The target is TnpV, a bacterial protein, and the sequence used here may be just one domain of it.

Target sequence: METLAISYHEGEDGMLYPDIKAAEQTETGTLGKFGIMAREYLEENYPQRYRSLVRFGNLYPKLKEVEEEANRMLDSLMEKYLEKHRPENPNSTMEMFRIRKQGMMEAEEIIRHDLINQFH

The site lies on helices. It combines the hydrophobic side chains of F34, L74, M78, M94, F97 and M104 with polar N71 and T93, acidic D75, and basic K33, R98, R100 and K101.

Starting minibinder: HRPLTPRERLARLLARQPRSERRQAAQDMAARLRANGIDPSPSFGDGVVGFSALVLLSRDTLDEYAARLEEAAQ

Predicted starting complex, target first:
């Protein structure tokens, strides 16, 4: 049997929380989008490392570190993006939201390549 | 040197609310995005706001929601 017993539930703040009992994971907390991306990357590309982290209860702390760094990068990348991409009509809330959405998508790709895919 | 960002502050205030109030806030945020031409799915799936998705809201908007929650708690 190779099934991992780790599942997640979505918390009230919109973040994902592991459903692992204390014996299988010794730390409680939440993972958001980037923590889940890091988990998926590690499981797919370094499955022995992944299972070792699960066995010894270190998976969540490691993923949380990556998640926290990813969110710091997101804030920084968004700030830079919004400085470079000003709306043509500053009074158009629709244009501003579209600019933010594009900036978020580009920032996420940078984070995936520069942080998540370097994780192991 | 590590003050909470506007996203972090709002997320913490939301976590202190009952689930029904958090759902209402998420639905309000989603409606605000839809009214401005942004499809919030999957970023706001099931009426729950993902932490990363909060970057779609301006700092002023995040501060507005945070202030409402702080006032309600008093």
């Amino acid at each position: 049997m190779e099934t991992l017993a780790i599942s997640y539930h979505e918390g009230e703040d919109g973040m994902l929380y592991p459903d692992i009992k204390a014996a299988e994971q010794t730390e409680t907390g939440t993972l958001g989008k980037f923590g889940i991306m890091a988990r998926e990357y590690l499981e797919e590309n370094y499955p022995q490392r992944y299972r070792s982290l699960v066995r010894f209860g270190n998976l969540y702390p490691k993923l949380k570190e990556v998640e926290e760094e990813a969110n710091r990068m997101l804030d920084s990348l968004m700030e830079k993006y919004l400085e470079k991409h000003r709306p043509e009509n500053p009074n158009s809330t629709m244009e501003m939201f579209r600019i933010r959405k594009q900036g978020m998508m580009e920032a996420e790709e940078i984070i995936r390549h520069d942080l998540i895919n370097q994780f192991h | 040197h590590r003050p909470l960002t506007p996203r972090e502050r709002l997320a913490r205030l939301l976590a202190r609310q009952p689930r029904s109030e958090r759902r209402q806030a998420a639905q309000d945020m989603a409606a605000r995005l839809r009214a401005n031409g942004i499809d919030p799915s999957p970023s706001f799936g099931d009426g729950v706001v993902g932490f990363s998705a909060l970057v779609l809201l301006s700092r002023d908007t995040l501060d507005e929601y945070a202030a409402r929650l702080e006032e309600a708690a008093q």

Binder R7, on helix 1, hydrogen-bonds to target N71 and forms a salt bridge with D75. Binder L33, N36 and I38 gather around target F97, while F51, V55 and L56 on helix 3 lie along the target from N71 to M104. All structures and outcomes described here are computed predictions, untested by experiment.

## Design 1: position 11

A11->Q ranks far worse than the start, the first running best. The alanine, on binder helix 1, has no steady target contact, yet with glutamine the binder has no reliable placement. The contacts do not explain this.

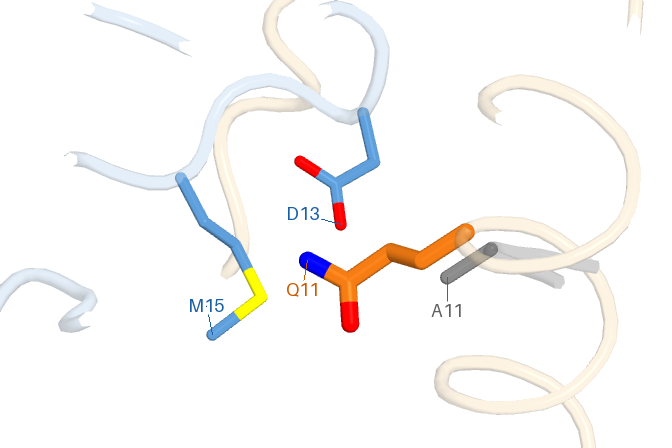
A11->Q near target D13 and M15, with the old side chain gray, the new one orange and target residues blue. Each close-up shows one of several predicted models, with close polar atoms joined by dashes; the text counts only contacts that most of the models share.

## Design 2: position 57

L57->I brings a large predicted loss. This loop leucine only grazes target F97 and R100, but isoleucine leaves the complex uncertain. Branching closer to the backbone may suit the loop poorly.

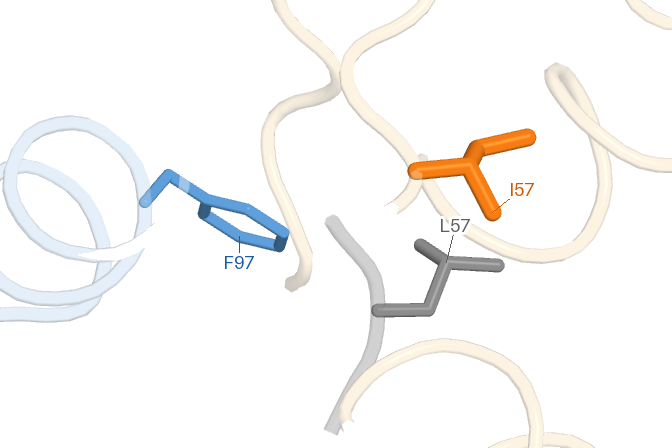
L57->I overlaid on the earlier pose, beside target F97.

## Design 3: position 36

The predicted effect of N36->P is strongly negative. The asparagine, on helix 2, hydrogen-bonds to target T93 and rests against T93 and F97. Proline gives no dependable pose, plausibly because it removes the side-chain amide and disturbs the helix.

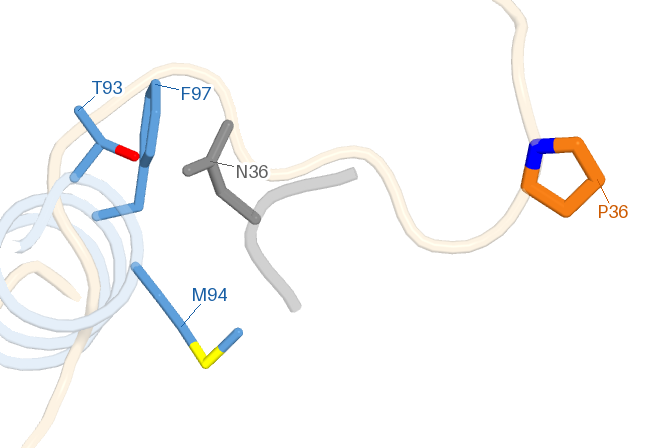
N36->P overlaid on the earlier pose, with target T93, M94 and F97.

## Design 4: position 52

S52->L is expected to hurt badly. The serine, on helix 3, lightly touches target K33, F34, L74 and M104. Those largely hydrophobic neighbours might seem to suit leucine, but no convincing pose emerges, perhaps for lack of room.

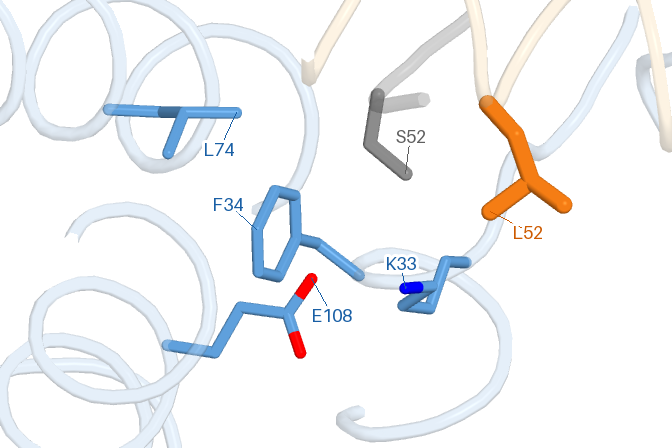
S52->L overlaid on the earlier pose, among target K33, F34, L74 and E108.

## Design 5: position 52

S52->V also ranks far worse. Valine is smaller than leucine, yet the binder again fails to settle on the site. Together, these edits suggest that the position needs serine's small size, its hydroxyl, or both.

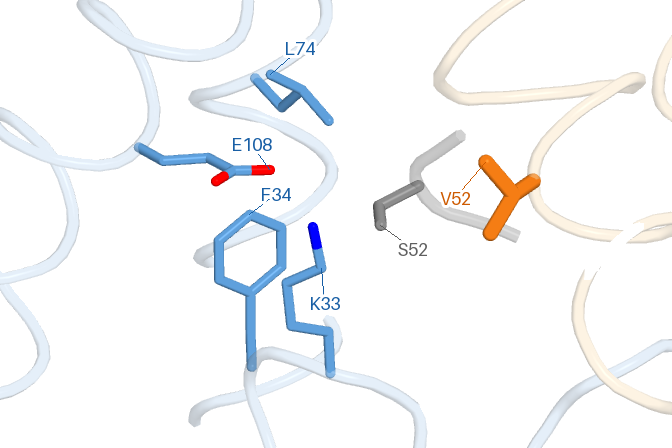
S52->V overlaid on the earlier pose, among target K33, F34, L74 and E108.

## Design 6: position 22

R22->I gives a large predicted loss. The arginine, on helix 2, makes no lasting target contact, so no broken interaction accounts for the uncertain pose with isoleucine.

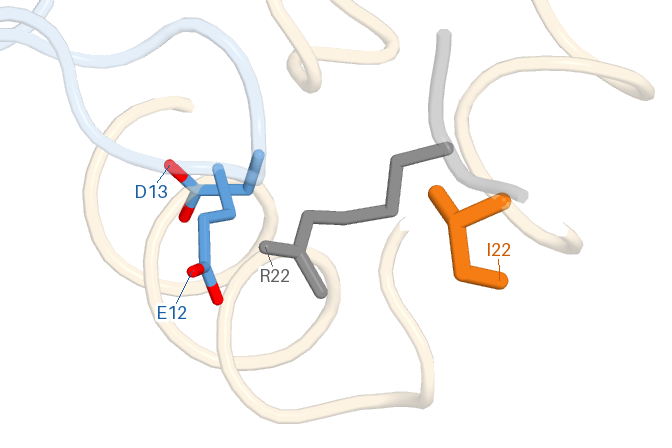
R22->I overlaid on the earlier pose, near target E12 and D13.

## Design 7: position 22

With R22->D, the predicted effect is strongly negative, and the binder's placement is again unreliable. Target E12 and D13 lie nearby, so arginine may offer a loose electrostatic attraction that both isoleucine and aspartate give up.

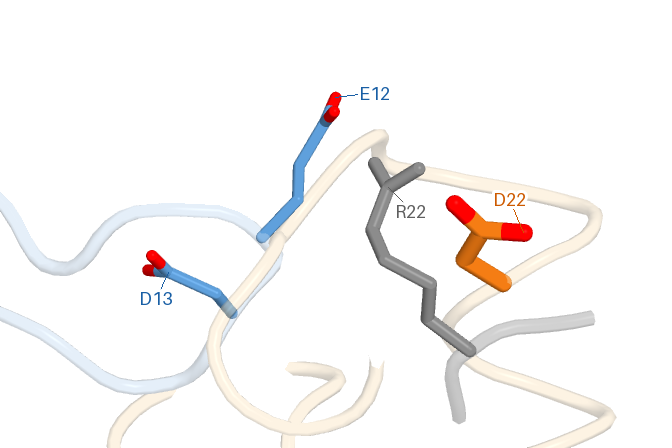
R22->D overlaid on the earlier pose, near target E12 and D13.

## Design 8: position 51

F51->V ranks far below the running best. The phenylalanine, on helix 3, lies against target N71, and valine yields no trustworthy pose. Its short, branched side chain probably cannot cover the same surface as a ring.

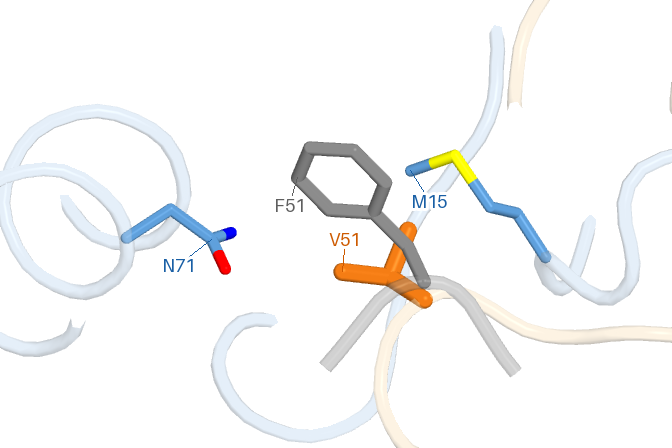
F51->V overlaid on the earlier pose, with target M15 and N71.

## Design 9: position 22

R22->P is expected to hurt greatly. There is no steady contact to lose, yet the pose becomes uncertain. Proline may strain helix 2, but removal of the long, positive side chain is common to all the edits here and is the simpler inference.

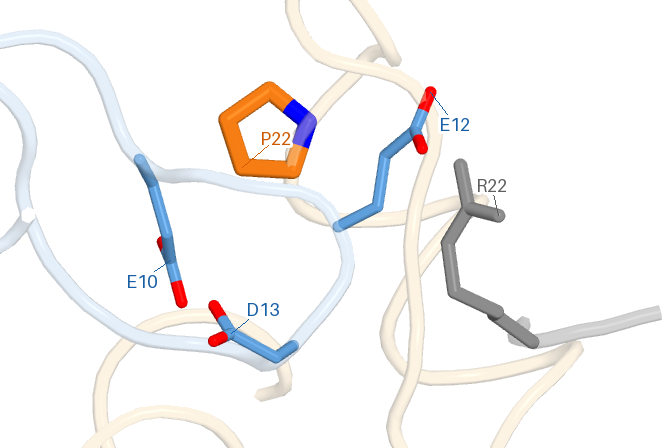
R22->P overlaid on the earlier pose, near target E10, E12 and D13.

## Design 10: position 58

S58->Q produces a large predicted loss. This loop serine just brushes target R100, and glutamine leaves no well-defined complex. The longer side chain may crowd the loop, though the contacts do not establish a cause.

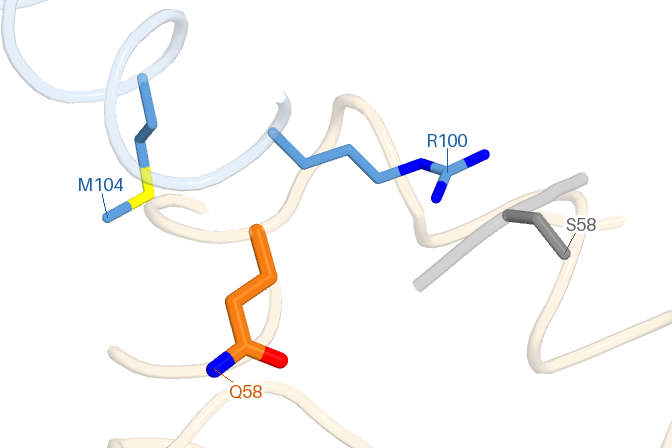
S58->Q overlaid on the earlier pose, beside target R100 and M104.

## Design 11: position 51

F51->Y ranks better and becomes the running best. Tyrosine lies against target N71 as phenylalanine does, which, given the valine result, suggests that an aromatic ring matters here. Its hydroxyl may suit the polar surroundings, though it makes no new hydrogen bond to the target.

The pose shifts, bringing binder R22 against target G14. Binder N36 also loses its hydrogen bond to target T93, and binder E8 approaches the like-charged target D75, so the contacts only partly explain the predicted gain.

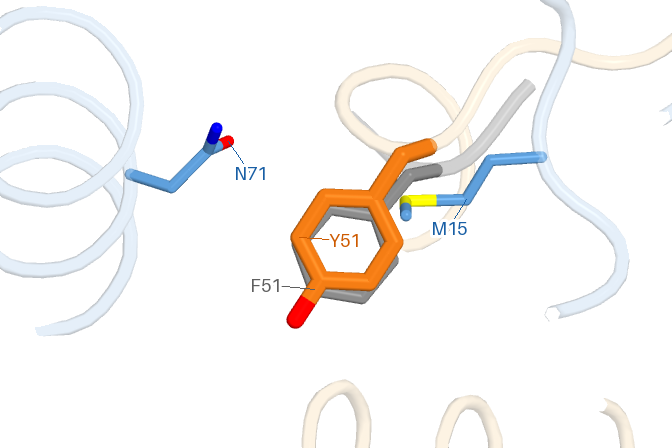
F51->Y with target M15 and N71.

## Design 12: position 57

L57->Y, added to the Y51 design, has a strongly negative predicted effect. In the running best, the backbone of L57 hydrogen-bonds to target R100. Tyrosine could in principle keep that bond, but no credible pose results. Since isoleucine also fares badly, the loop seems to depend on leucine's shape.

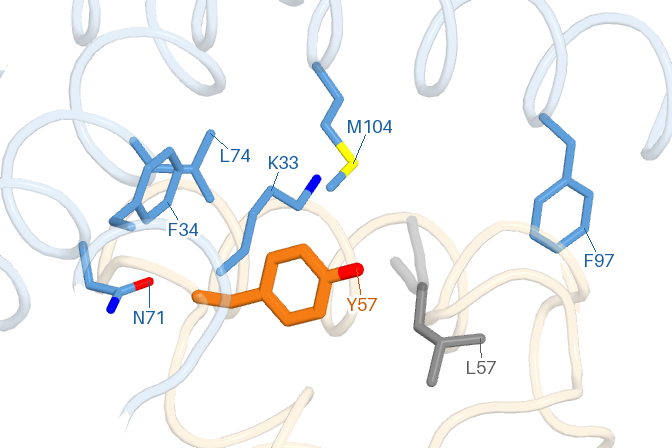
L57->Y overlaid on the earlier pose, with target residues including F34, L74, F97 and M104.

## Design 13: position 7

R7->E ranks far worse. The arginine on helix 1 hydrogen-bonds to both the side chain and backbone of target N71 and pairs with D75. With glutamate the binder has no secure placement, probably because it loses those hydrogen-bond donors and sets a negative charge beside D75.

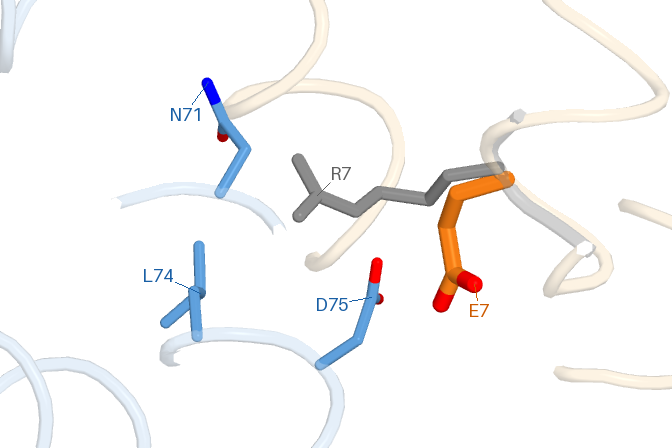
R7->E overlaid on the earlier pose, facing target N71, L74 and D75.

## Design 14: position 63

D63->N leads to a large predicted loss. Neither side chain at this helix 4 position makes steady contact with the target, although the pose shifts. The aspartate's charge might support the binder's own fold, but the interface offers no explanation.

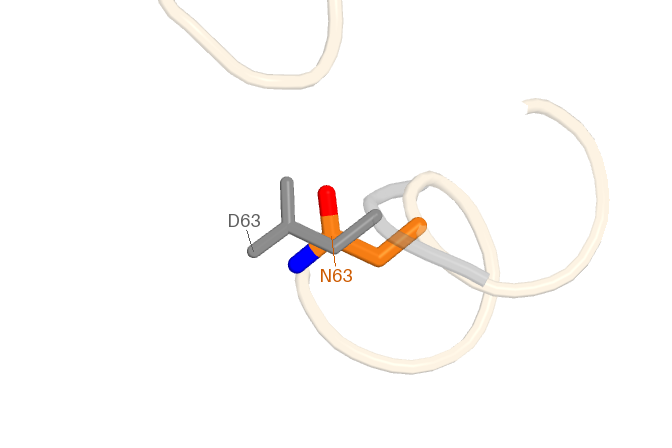
D63->N, with no target residue close enough to draw.

## Design 15: position 59

R59->N is expected to help, and joins Y51 in the new running best. On helix 4, both arginine and asparagine only skim target R100, so removing a positive charge may ease repulsion.

The pose shifts as well. Binder R32 now rests on target F97, while binder N36 regains its hydrogen bond to T93 and adds another to the backbone of M94. Binder E8 moves away from target D75, at the cost of binder T5's hydrogen bond and packing with that residue. The benefit may therefore be largely indirect.

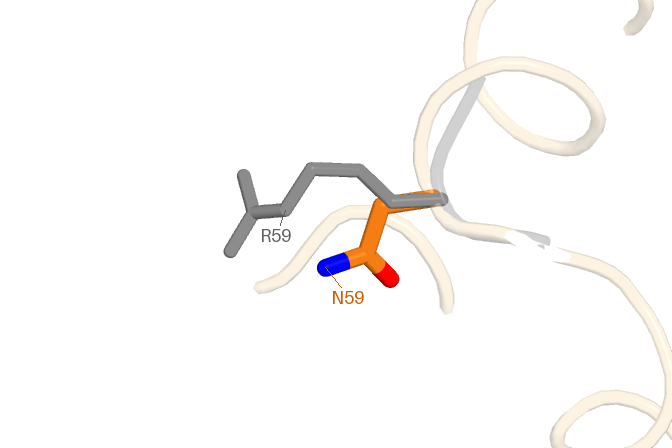
R59->N, with no target residue close enough to draw.

## Design 16: position 41

S41->P ranks worse than the Y51/N59 design. The pose shifts, but neither loop residue has a steady target contact. Proline may restrict the loop unfavorably, though the contacts leave the cause open.

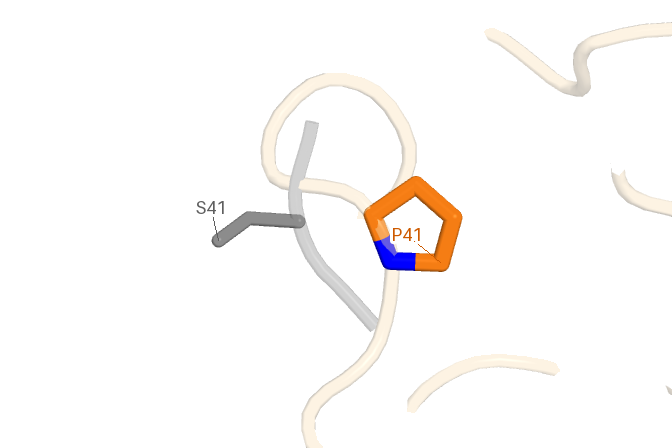
S41->P with the old binder overlaid on the new pose and no target residue close enough to draw.

## Design 17: position 21

The predicted effect of E21->I is roughly neutral, and the running best stands. Neither residue at this helix 2 position engages the target steadily, and the accompanying shift in pose brings no clear advantage.

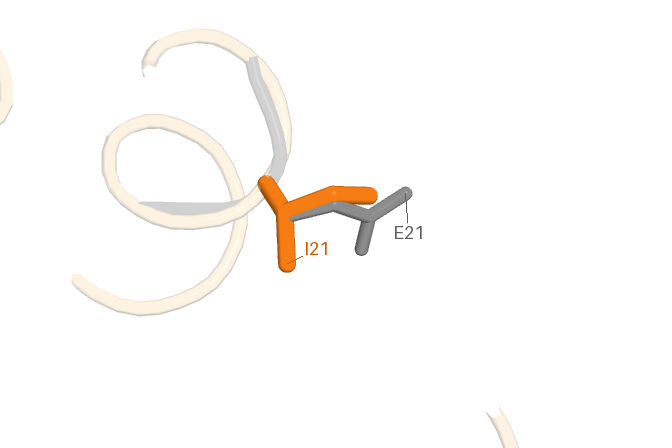
E21->I with the old binder overlaid on the new pose and no target residue close enough to draw.

## The overall best

The best design carries F51->Y/R59->N. It ranks far better than the start, and its interface is predicted with confidence.

Final sequence: HRPLTPRERLARLLARQPRSERRQAAQDMAARLRANGIDPSPSFGDGVVGYSALVLLSNDTLDEYAARLEEAAQ

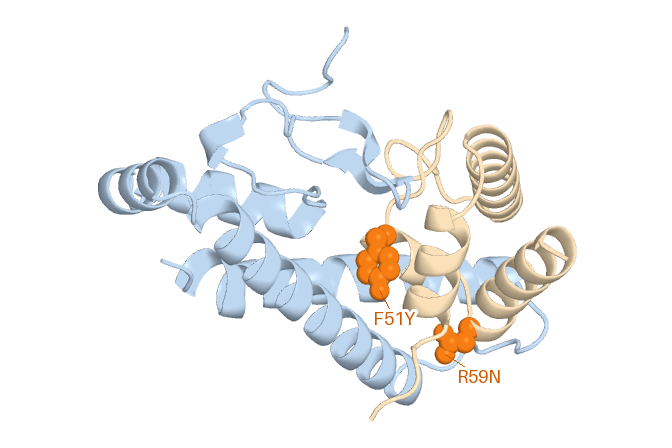
The final complex, with the target pale blue, the binder pale orange and the changed side chains as orange spheres.

## What the target wants

At target N71 and D75, the predictions favor a positive hydrogen-bond donor, binder R7, together with an aromatic ring at binder position 51, where tyrosine is the best tried. Around target F97 they favor packing from binder R32, L33, I38 and L57, with the amide of binder N36 bonding to target T93 and M94.

Hydrophobic binder V55 and L56 cover target L74, M78, R100, K101 and M104, although neither position was varied. The backbones of binder V55 and L57 hydrogen-bond to target R100. The predictions favor keeping leucine at binder 57, serine at 52 against target F34, and serine at 58, with neutral asparagine preferred to arginine at 59.

On the binder, they disfavor an acid at 7, a short branched side chain at 51, larger residues at 52 or 58, and proline at 36 or 41. They also favor retaining binder A11, R22 and D63, whose replacement brings large predicted losses even though they make no steady target contact when edited.